Antibody substitutions against the DnaA C-terminal domain-containing protein

Our target is the chromosomal replication initiator DnaA C-terminal domain-containing protein, with residues written unprefixed: MNDKEKELWRVIDNVIKCCAIELQNGELSITREDVLGKSRAENLVMARCMVVEQMIHAGFSITTIATVLNRTVSAVRHLSKMSYTYISTSRVYRLATAQATLLNKDVEPICI

Our starting antibody Fv has heavy (H:) and light (L:) chains, each numbered sequentially: VH: QVQLQESGPGLVAPSQSLSITCTVSGFSLEDYPVNWVRQPPGKGLEWLGMIDSLGRTFYNSALKSRLSISKDNSKSQVFLKMNSLHTDDTARYYCARIRLYKMDYWGQGTTLTVSS VL: DIVLTQSPASLSASVGETVTITCRASGNLLIFLAWYQQKQGKSPQLLVYYASNLADGVPSRFSGSGSGTQYSLKINSLQPDDFGSYYCQHNFNPLYTFGGGTKLEIK

Computed backbone of the complex, before any changes:
Amino acid sequence: MNDKEKELWRVIDNVIKCCAIELQNGELSITREDVLGKSRAENLVMARCMVVEQMIHAGFSITTIATVLNRTVSAVRHLSKMSYTYISTSRVYRLATAQATLLNKDVEPICI
Amino acid sequence: QVQLQESGPGLVAPSQSLSITCTVSGFSLEDYPVNWVRQPPGKGLEWLGMIDSLGRTFYNSALKSRLSISKDNSKSQVFLKMNSLHTDDTARYYCARIRLYKMDYWGQGTTLTVSS
Amino acid sequence: DIVLTQSPASLSASVGETVTITCRASGNLLIFLAWYQQKQGKSPQLLVYYASNLADGVPSRFSGSGSGTQYSLKINSLQPDDFGSYYCQHNFNPLYTFGGGTKLEIK
Repeated sequence: MNDKEKELWRVIDNVIKCCAIELQNGELSITREDVLGKSRAENLVMARCMVVEQMIHAGFSITTIATVLNRTVSAVRHLSKMSYTYISTSRVYRLATAQATLLNKDVEPICI
Repeated sequence: QVQLQESGPGLVAPSQSLSITCTVSGFSLEDYPVNWVRQPPGKGLEWLGMIDSLGRTFYNSALKSRLSISKDNSKSQVFLKMNSLHTDDTARYYCARIRLYKMDYWGQGTTLTVSS
Repeated sequence: DIVLTQSPASLSASVGETVTITCRASGNLLIFLAWYQQKQGKSPQLLVYYASNLADGVPSRFSGSGSGTQYSLKINSLQPDDFGSYYCQHNFNPLYTFGGGTKLEIK
């Protein structure tokens, strides 16, 4: 895996770690495959939203995010919108987002 | 490398409209939010609003009825429009890039004077 | 909306002194509190982000601290270049707001 791909997956892995801690009290094993998958379980939807949130704010393009997540641009825009809703309504989502932001503070965006 | 530069009319009469342009280089507006901040003479900083990388806009609630932010990604330009100007809108206007919830790069600012 | 209250509004100090500026929030900011320094006639510059992280090139005599609704910026051993205005800012999506500022003047 080249250095550019490592940065991309570092964001995703950091989000997974923070979501496992904050959303499920450390009892849920969230995988990369779960994030890429189609499950409507709220903890997995929150994890996908948070990946989109973190990647957008780290400077990744929407097309890069869509490619990585194996989703359409429209789906990524929807996840971004849902993230704003979770930020306003969910304390645990806000806490996980803050933790992920600290882990991702030095991430440099890439284009794939 | 990363740079932002504001340009505007300098002097405008009350009740008219303001249009200020932020020209950016060293990054793509498709990847980063840009926000607007103003500073009246001798006073503090006031956040006006932002446009995110996806083109959504958010505004200071006290000014929302008079503000419009837009951008042209292909020209690397962000636009601030403010209607119904008052002398209280006299200020230095800055644009700044947001990355990971911080304003990491600022323009030099442009002064607007609203005077009859 | 979040309201940030800075104190003091102005402060006079001598080179070599240690000063502390405070920022109180109307709600929990978590880590999403930044400090900006503005020297006379210049644009603001990022000084501290995520409450306690120093921006690149900021001397270690600056430190940020706090959590919840109470935050502080401490400047140890003031240097001539440190005089100017300081602003706290809440910077979490999509709401951004500034404190009223603190002017730090040479005594």

Every structure and every effect on binding here is a computer's prediction about the interface, and none has been measured.

Mutant 1. We begin with H:Y32S, in the first heavy-chain loop, CDR-H1, where the tyrosine rests against G59 in a loop of the target. The verdict on H:Y32S: probably a far worse binder. The mutant cannot be placed on the target with any confidence. Glycine has no side chain and leaves its backbone open to close packing, and serine may simply be too small to cover it. The starting antibody remains our working design.

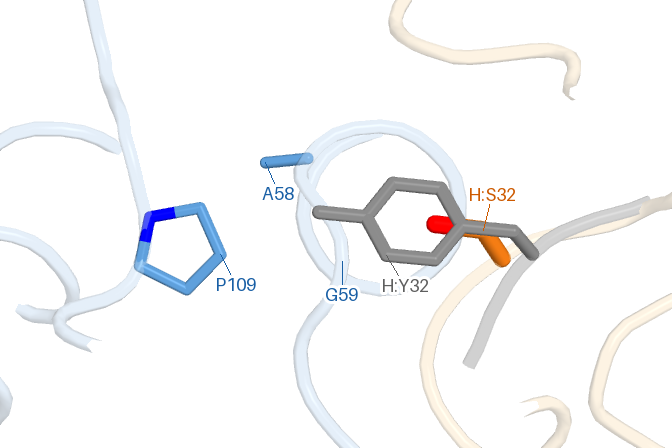
H:Y32S is shown near target A58, G59 and P109, with the old side chain gray, the new one orange and the target's residues blue. Only one of the repeated predictions is pictured each time, with dashes for its possible hydrogen bonds; the text follows the consensus of the predictions, so the two can differ.

Mutant 2. Now take H:F58K, H:R99V, H:L100Y and L:F92M together. H:F58 lies against Y84, and L:F92 against I87, R94 and T97. In CDR-H3, H:R99 hydrogen-bonds to the backbone of A58 and V107, while H:L100 makes a backbone-to-backbone bond with H57 and touches H57, A58 and K105. Binding-wise, this variant is predicted to be severely impaired, and no reliable complex emerges. Valine cannot make arginine's side-chain hydrogen bonds, and two aromatic contacts change as well, but we cannot single out a cause. We keep none of the four.

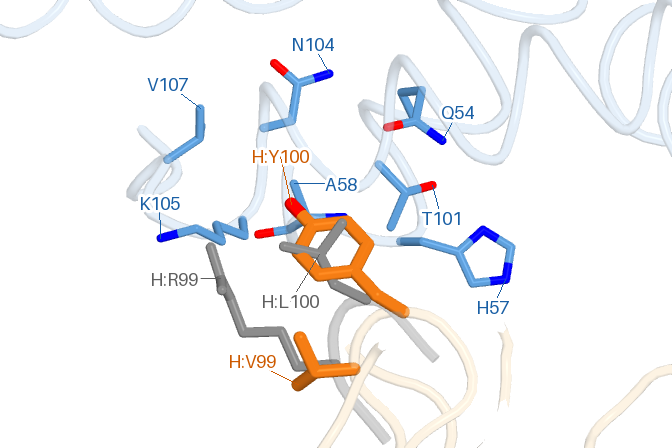
H:L100Y and H:R99V are overlaid on the earlier design's pose, near target H57, A58, K105 and V107.

Mutant 3. Here we combine H:D31Y, H:Y32V, H:R99S and H:L100R. H:D31 touches G59 and S61, H:Y32 covers G59, and H:R99 and H:L100 hold the backbone at H57, A58 and V107. The combination sharply compromises predicted affinity for the target, and its position in the complex is uncertain. Two heavy-chain loops that converge on H57 to G59 change at once. The shorter side chains at H:32 and H:99 may fall short of their partners, though neither is tested alone here. The working design stands.

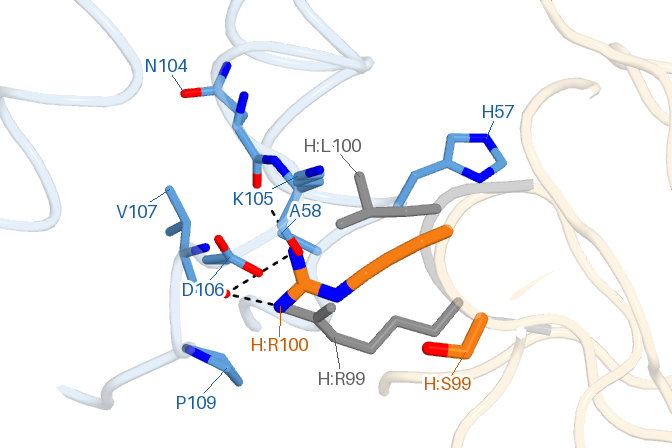
H:L100R and H:R99S are shown with target H57, A58, K105 and V107.

Mutant 4. Consider H:Y101F with L:F92R. H:Y101 hydrogen-bonds to E53 and leans on H57 and T101; L:F92, in CDR-L3, sits against I87, R94 and T97. Once these substitutions are made, the modelled interaction is badly undermined, leaving no trustworthy geometry to inspect. Phenylalanine lacks the hydroxyl that bonds to E53, and the new arginine could bring a positive charge close to R94. Either might be responsible, and we set both aside.

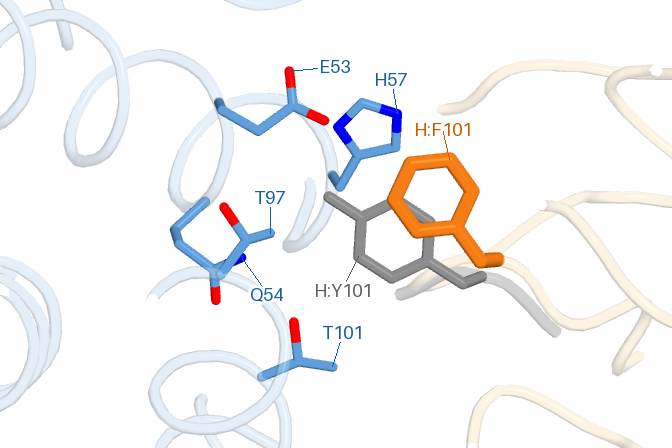
H:Y101F is overlaid on the earlier design's pose, near target E53, Q54, H57 and T101.

Mutant 5. Next is H:R99K, at the arginine that bonds to the backbone of A58 and V107. Predicted affinity following H:R99K turns out higher. The lysine gives up A58, keeps the bond to V107 and forms a salt bridge with E108. Both residues are positive, so the likely advantage lies in where the charge ends up: lysine's compact, flexible tip can pair with an acid in the target's C-terminal loop. H:R99K enters the working design.

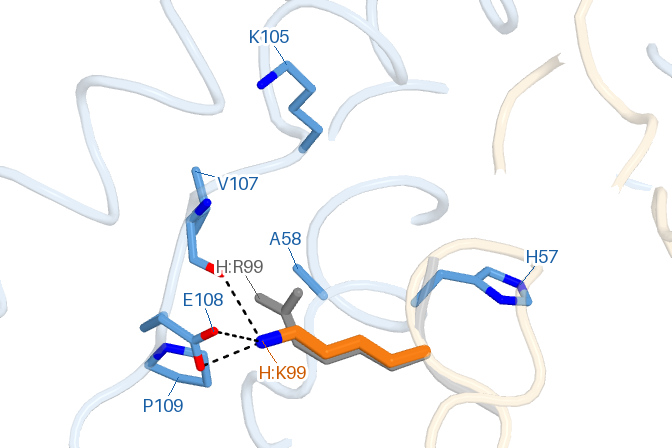
H:R99K is shown with target A58, V107 and E108.

Mutant 6. We turn to H:R56M, H:K99W, H:L100Q and H:Y101Q. H:R56 bonds to S80 and lies along Y84. The other three engage V107 and E108, the H57 region, and E53, respectively. Binding after these substitutions is predicted to be much weaker. The methionine meets K81 and Y84, and the tryptophan meets A58 and G59. H:Q100 only grazes H57 and A58, while H:Q101 retains just a contact with H57. H:D31 and H:Y32 also leave G59, and L:I31 leaves A98. CDR-H3 has lost its hydrogen bonds and salt bridge, which plausibly loosens the neighboring loops too. Nothing carries forward.

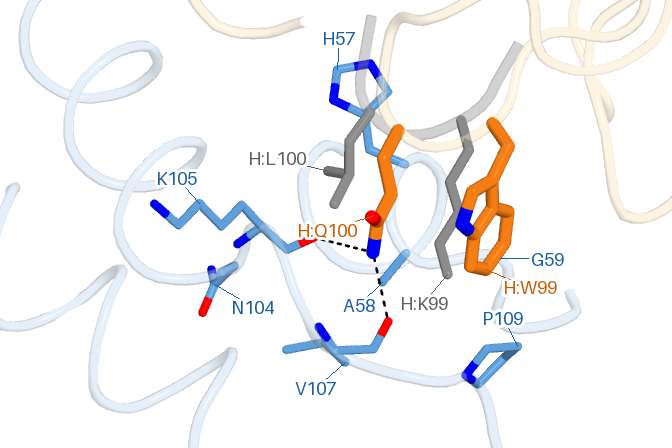
H:L100Q and H:K99W are shown with target H57, A58, G59 and V107.

Mutant 7. Now we make H:L54F, H:R56V and H:F58L in CDR-H2, plus L:F32Y in CDR-L1. H:L54 touches I56, I62 and R77 and has a backbone hydrogen bond with R77. H:R56 engages S80 and Y84, H:F58 touches Y84, and L:F32 lies on A98 and T101. The call on this set: probably a far better binder.

H:F54 keeps the leucine's contacts and reaches I65, V73 and V76 as well, so the larger ring appears to fill a hydrophobic pocket more completely. H:V56 drops the S80 bond and nestles against R77, K81 and Y84; removing a positive charge beside two basic residues may help. H:L58 stays on Y84, and L:Y32 adds hydrogen bonds to T101 and the backbone of T97. Elsewhere, H:E30 gains packing and a backbone bond with I62, and H:P33 meets I56, while H:D31 leaves G59 and L:N93 leaves I87. The pocket is an attractive explanation, but the four share the credit, and all join the working design.

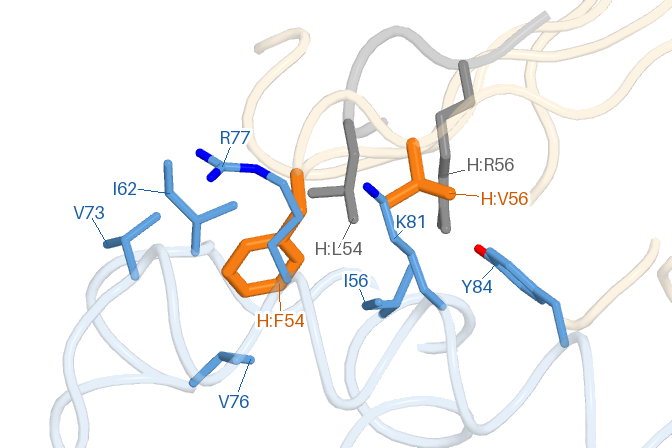
H:L54F and H:R56V are shown with target I56, I62, V73, V76, R77, K81 and Y84.

Mutant 8. Take H:D52E, L:L30F, L:Y32W and L:P94M. H:D52 bonds to S80 and Y84 and also lies against Y84. L:L30 touches R94 and A98, L:Y32 holds T97, A98 and T101, and L:P94 touches I87 and S88. In binding terms, the variant is computed to be greatly impaired, with no dependable placement on the target. Every replacement is larger than the residue it displaces, so crowding against the target's helices is a reasonable guess, though we cannot locate it. The working design is unchanged.

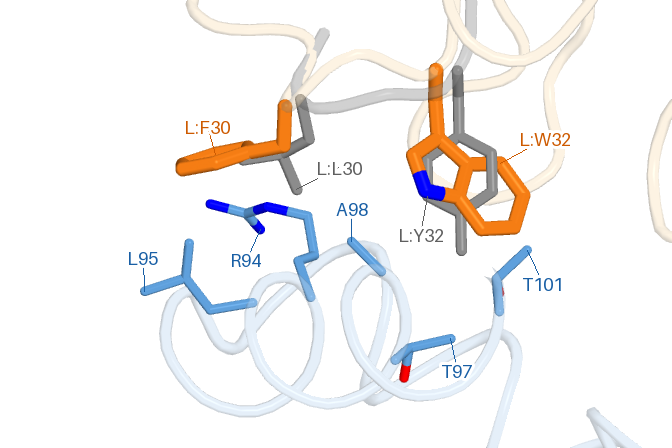
L:Y32W and L:L30F are overlaid on the earlier design's pose, near target R94, T97, A98 and T101.

Mutant 9. Now comes L:N53D, in CDR-L2, where the asparagine only brushes K105. The substitution spares predicted affinity for the target, leaving it about where it was. The aspartate does form a salt bridge with K105. At the rim of an interface, however, such a pair may gain little over leaving both charges in water. We stay with L:N53.

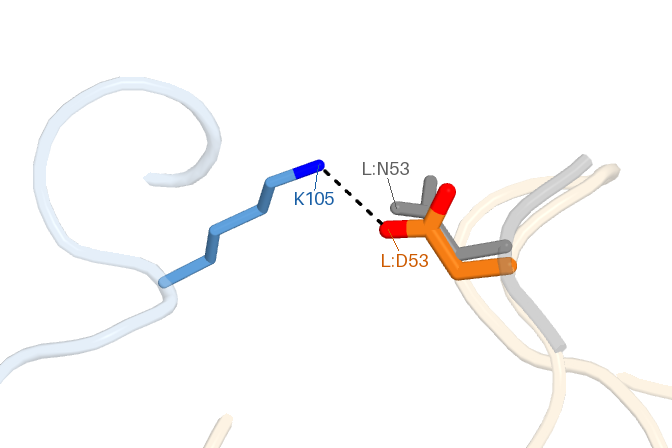
L:N53D is shown with target K105.

Mutant 10. We return to the tyrosine on G59 with H:Y32F. Once H:Y32F is made, the modelled interaction is preserved at roughly the level of the working design. Phenylalanine covers G59 just as tyrosine does. Set beside the serine mutant, this suggests that the body of the side chain matters and the hydroxyl is dispensable. We retain the tyrosine.

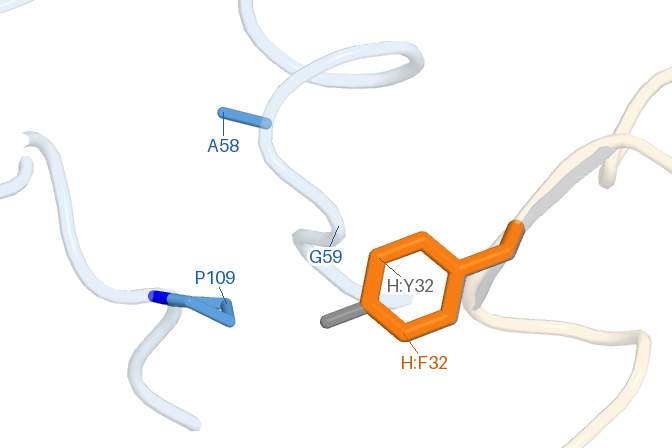
H:Y32F is shown with target A58, G59 and P109.

Mutant 11. Here H:Y32Q is paired with H:S53A. The tyrosine rests on G59, and the serine, in CDR-H2, makes only glancing contact with I56 and I62. Predicted affinity following this pair turns out far lower. The glutamine hardly reaches G59, and the alanine just skims I62. Although H:F54 gains a contact with S80, H:E30 loses its packing and backbone bond with I62, and H:P33 loses I56. CDR-H1 seems to have loosened its hold, and either substitution could contribute. We keep neither.

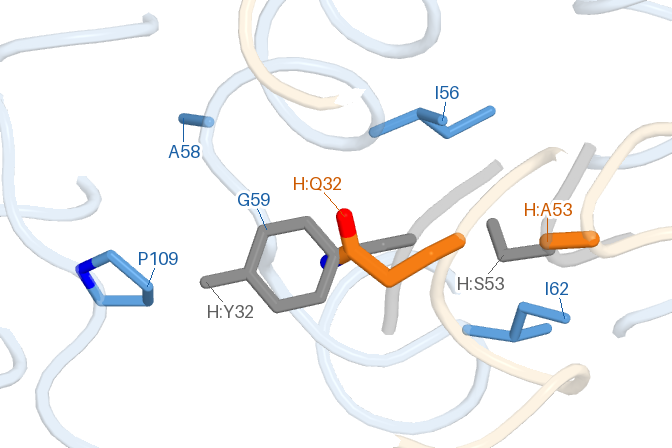
H:Y32Q and H:S53A are shown with target I56, G59 and I62.

Mutant 12. Next we combine H:D52N and H:L100K. The aspartate bonds to S80 and Y84 and lies against Y84; the leucine has its backbone bond with H57 and touches H57, A58 and K105. Binding after these two is predicted to be stronger. H:N52 keeps both hydrogen bonds without a charge, though it packs less against Y84. H:K100 keeps the H57 backbone bond and the A58 contact, then adds bonds to the backbone of K105 and V107 and a salt bridge with E108. H:Y101 loses a bond to Q54. The lysine probably suits this loop's backbone oxygens and acid better than leucine can, but it is never tested alone. Both substitutions enter the working design.

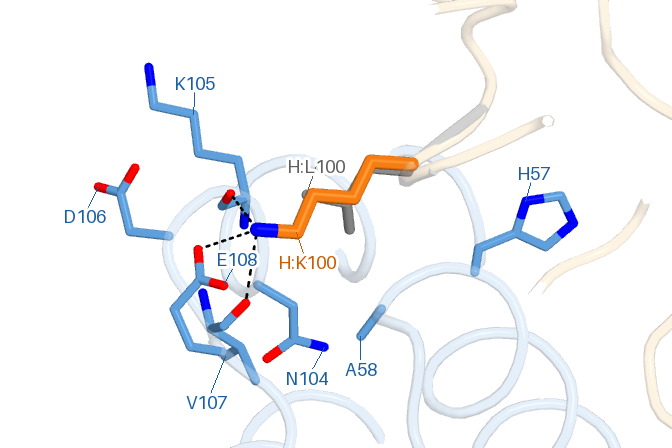
H:L100K is shown with target H57, A58, K105, V107 and E108.

Mutant 13. Consider L:Y32M, at the tyrosine that lies on A98 and T101 and bonds to T101 and the T97 backbone. The verdict on L:Y32M: probably a neutral change. Methionine keeps only the packing against T101. L:I31 also loses A98 and T101, while L:Y50 picks up L102. The contacts alone do not explain why so much loss costs so little, but the tyrosine's hydrogen bonds appear optional in this design. We keep L:Y32.

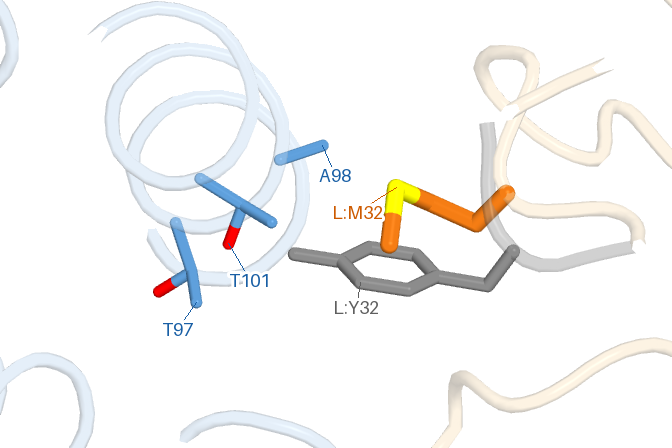
L:Y32M is shown with target T97, A98 and T101.

Mutant 14. Now take H:Y32K with L:F92I. The tyrosine covers G59, and the phenylalanine spans I87, R94 and T97. Binding-wise, this variant is expected to be essentially unchanged. Lysine still lies against G59, perhaps using its long hydrocarbon stem in place of a ring. Isoleucine keeps only I87. Unless the two effects cancel, neither position strictly needs an aromatic residue. The working design stays as it is.

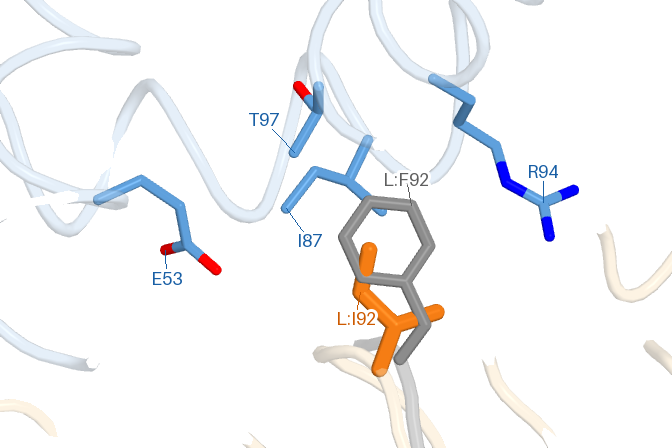
L:F92I is shown with target I87, R94 and T97.

Mutant 15. We pair H:N52L with L:N53R. H:N52 hydrogen-bonds to S80 and Y84, and L:N53 sits at the fringe of K105. The pair severely compromises predicted affinity, and the antibody finds no convincing position on the target. Leucine cannot bond to the two hydroxyls, and arginine may be repelled by K105. We cannot separate these explanations, and we keep neither substitution.

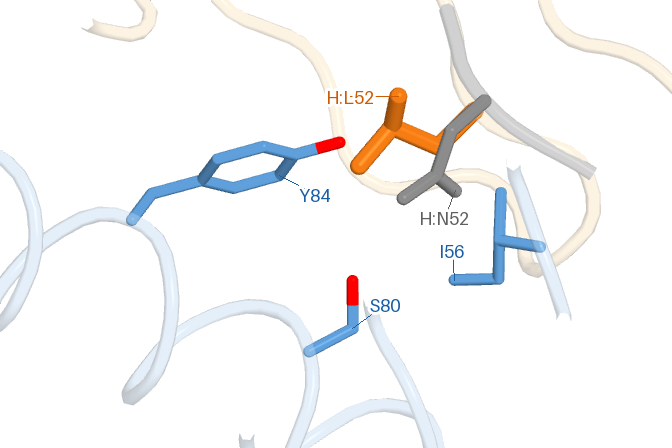
H:N52L is overlaid on the earlier design's pose, near target I56, S80 and Y84.

The best design overall is mutant 12, which carries H:D52N, H:L54F, H:R56V, H:F58L, H:R99K, H:L100K and L:F32Y. Its interface is modelled confidently, and it is predicted to bind far better than the starting antibody.

Its sequence is: VH: QVQLQESGPGLVAPSQSLSITCTVSGFSLEDYPVNWVRQPPGKGLEWLGMINSFGVTLYNSALKSRLSISKDNSKSQVFLKMNSLHTDDTARYYCARIKKYKMDYWGQGTTLTVSS VL: DIVLTQSPASLSASVGETVTITCRASGNLLIYLAWYQQKQGKSPQLLVYYASNLADGVPSRFSGSGSGTQYSLKINSLQPDDFGSYYCQHNFNPLYTFGGGTKLEIK

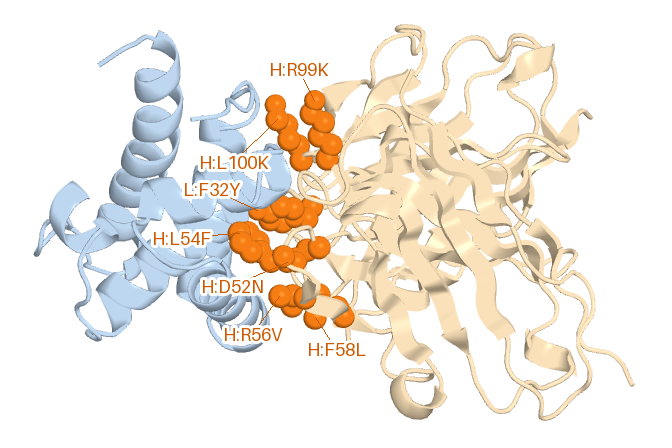
The whole final complex is shown with the target pale blue, the binder pale orange and the side chains that differ from the start as orange spheres.

So what does this target want from a binder? In CDR-H2, the predictions favor a large hydrophobic ring at H:54, filling the pocket lined by I56, I62, I65, V73 and V76. They favor uncharged aliphatic residues at H:56 and H:58 around Y84, and a short polar residue at H:52 that bonds to S80 and Y84. In CDR-H3, they favor lysines at H:99 and H:100 directed toward E108, with the backbone bond to H57 intact and H:Y101 bonded to E53. Of the gains, only H:R99K is demonstrated on its own.

H:32 appears to need a side chain that stays against G59, as tyrosine, phenylalanine and lysine do. The light chain supplies mostly hydrophobic packing from I87 to L102, with room for methionine at L:32 or isoleucine at L:92, and a salt bridge at the rim to K105 adds no clear benefit. The predictions argue against serine at H:32. More tentatively, because these changes come in groups, they also argue against stripping CDR-H3 of its polar contacts, enlarging several closely packed residues at once, and placing arginine beside R94 or K105.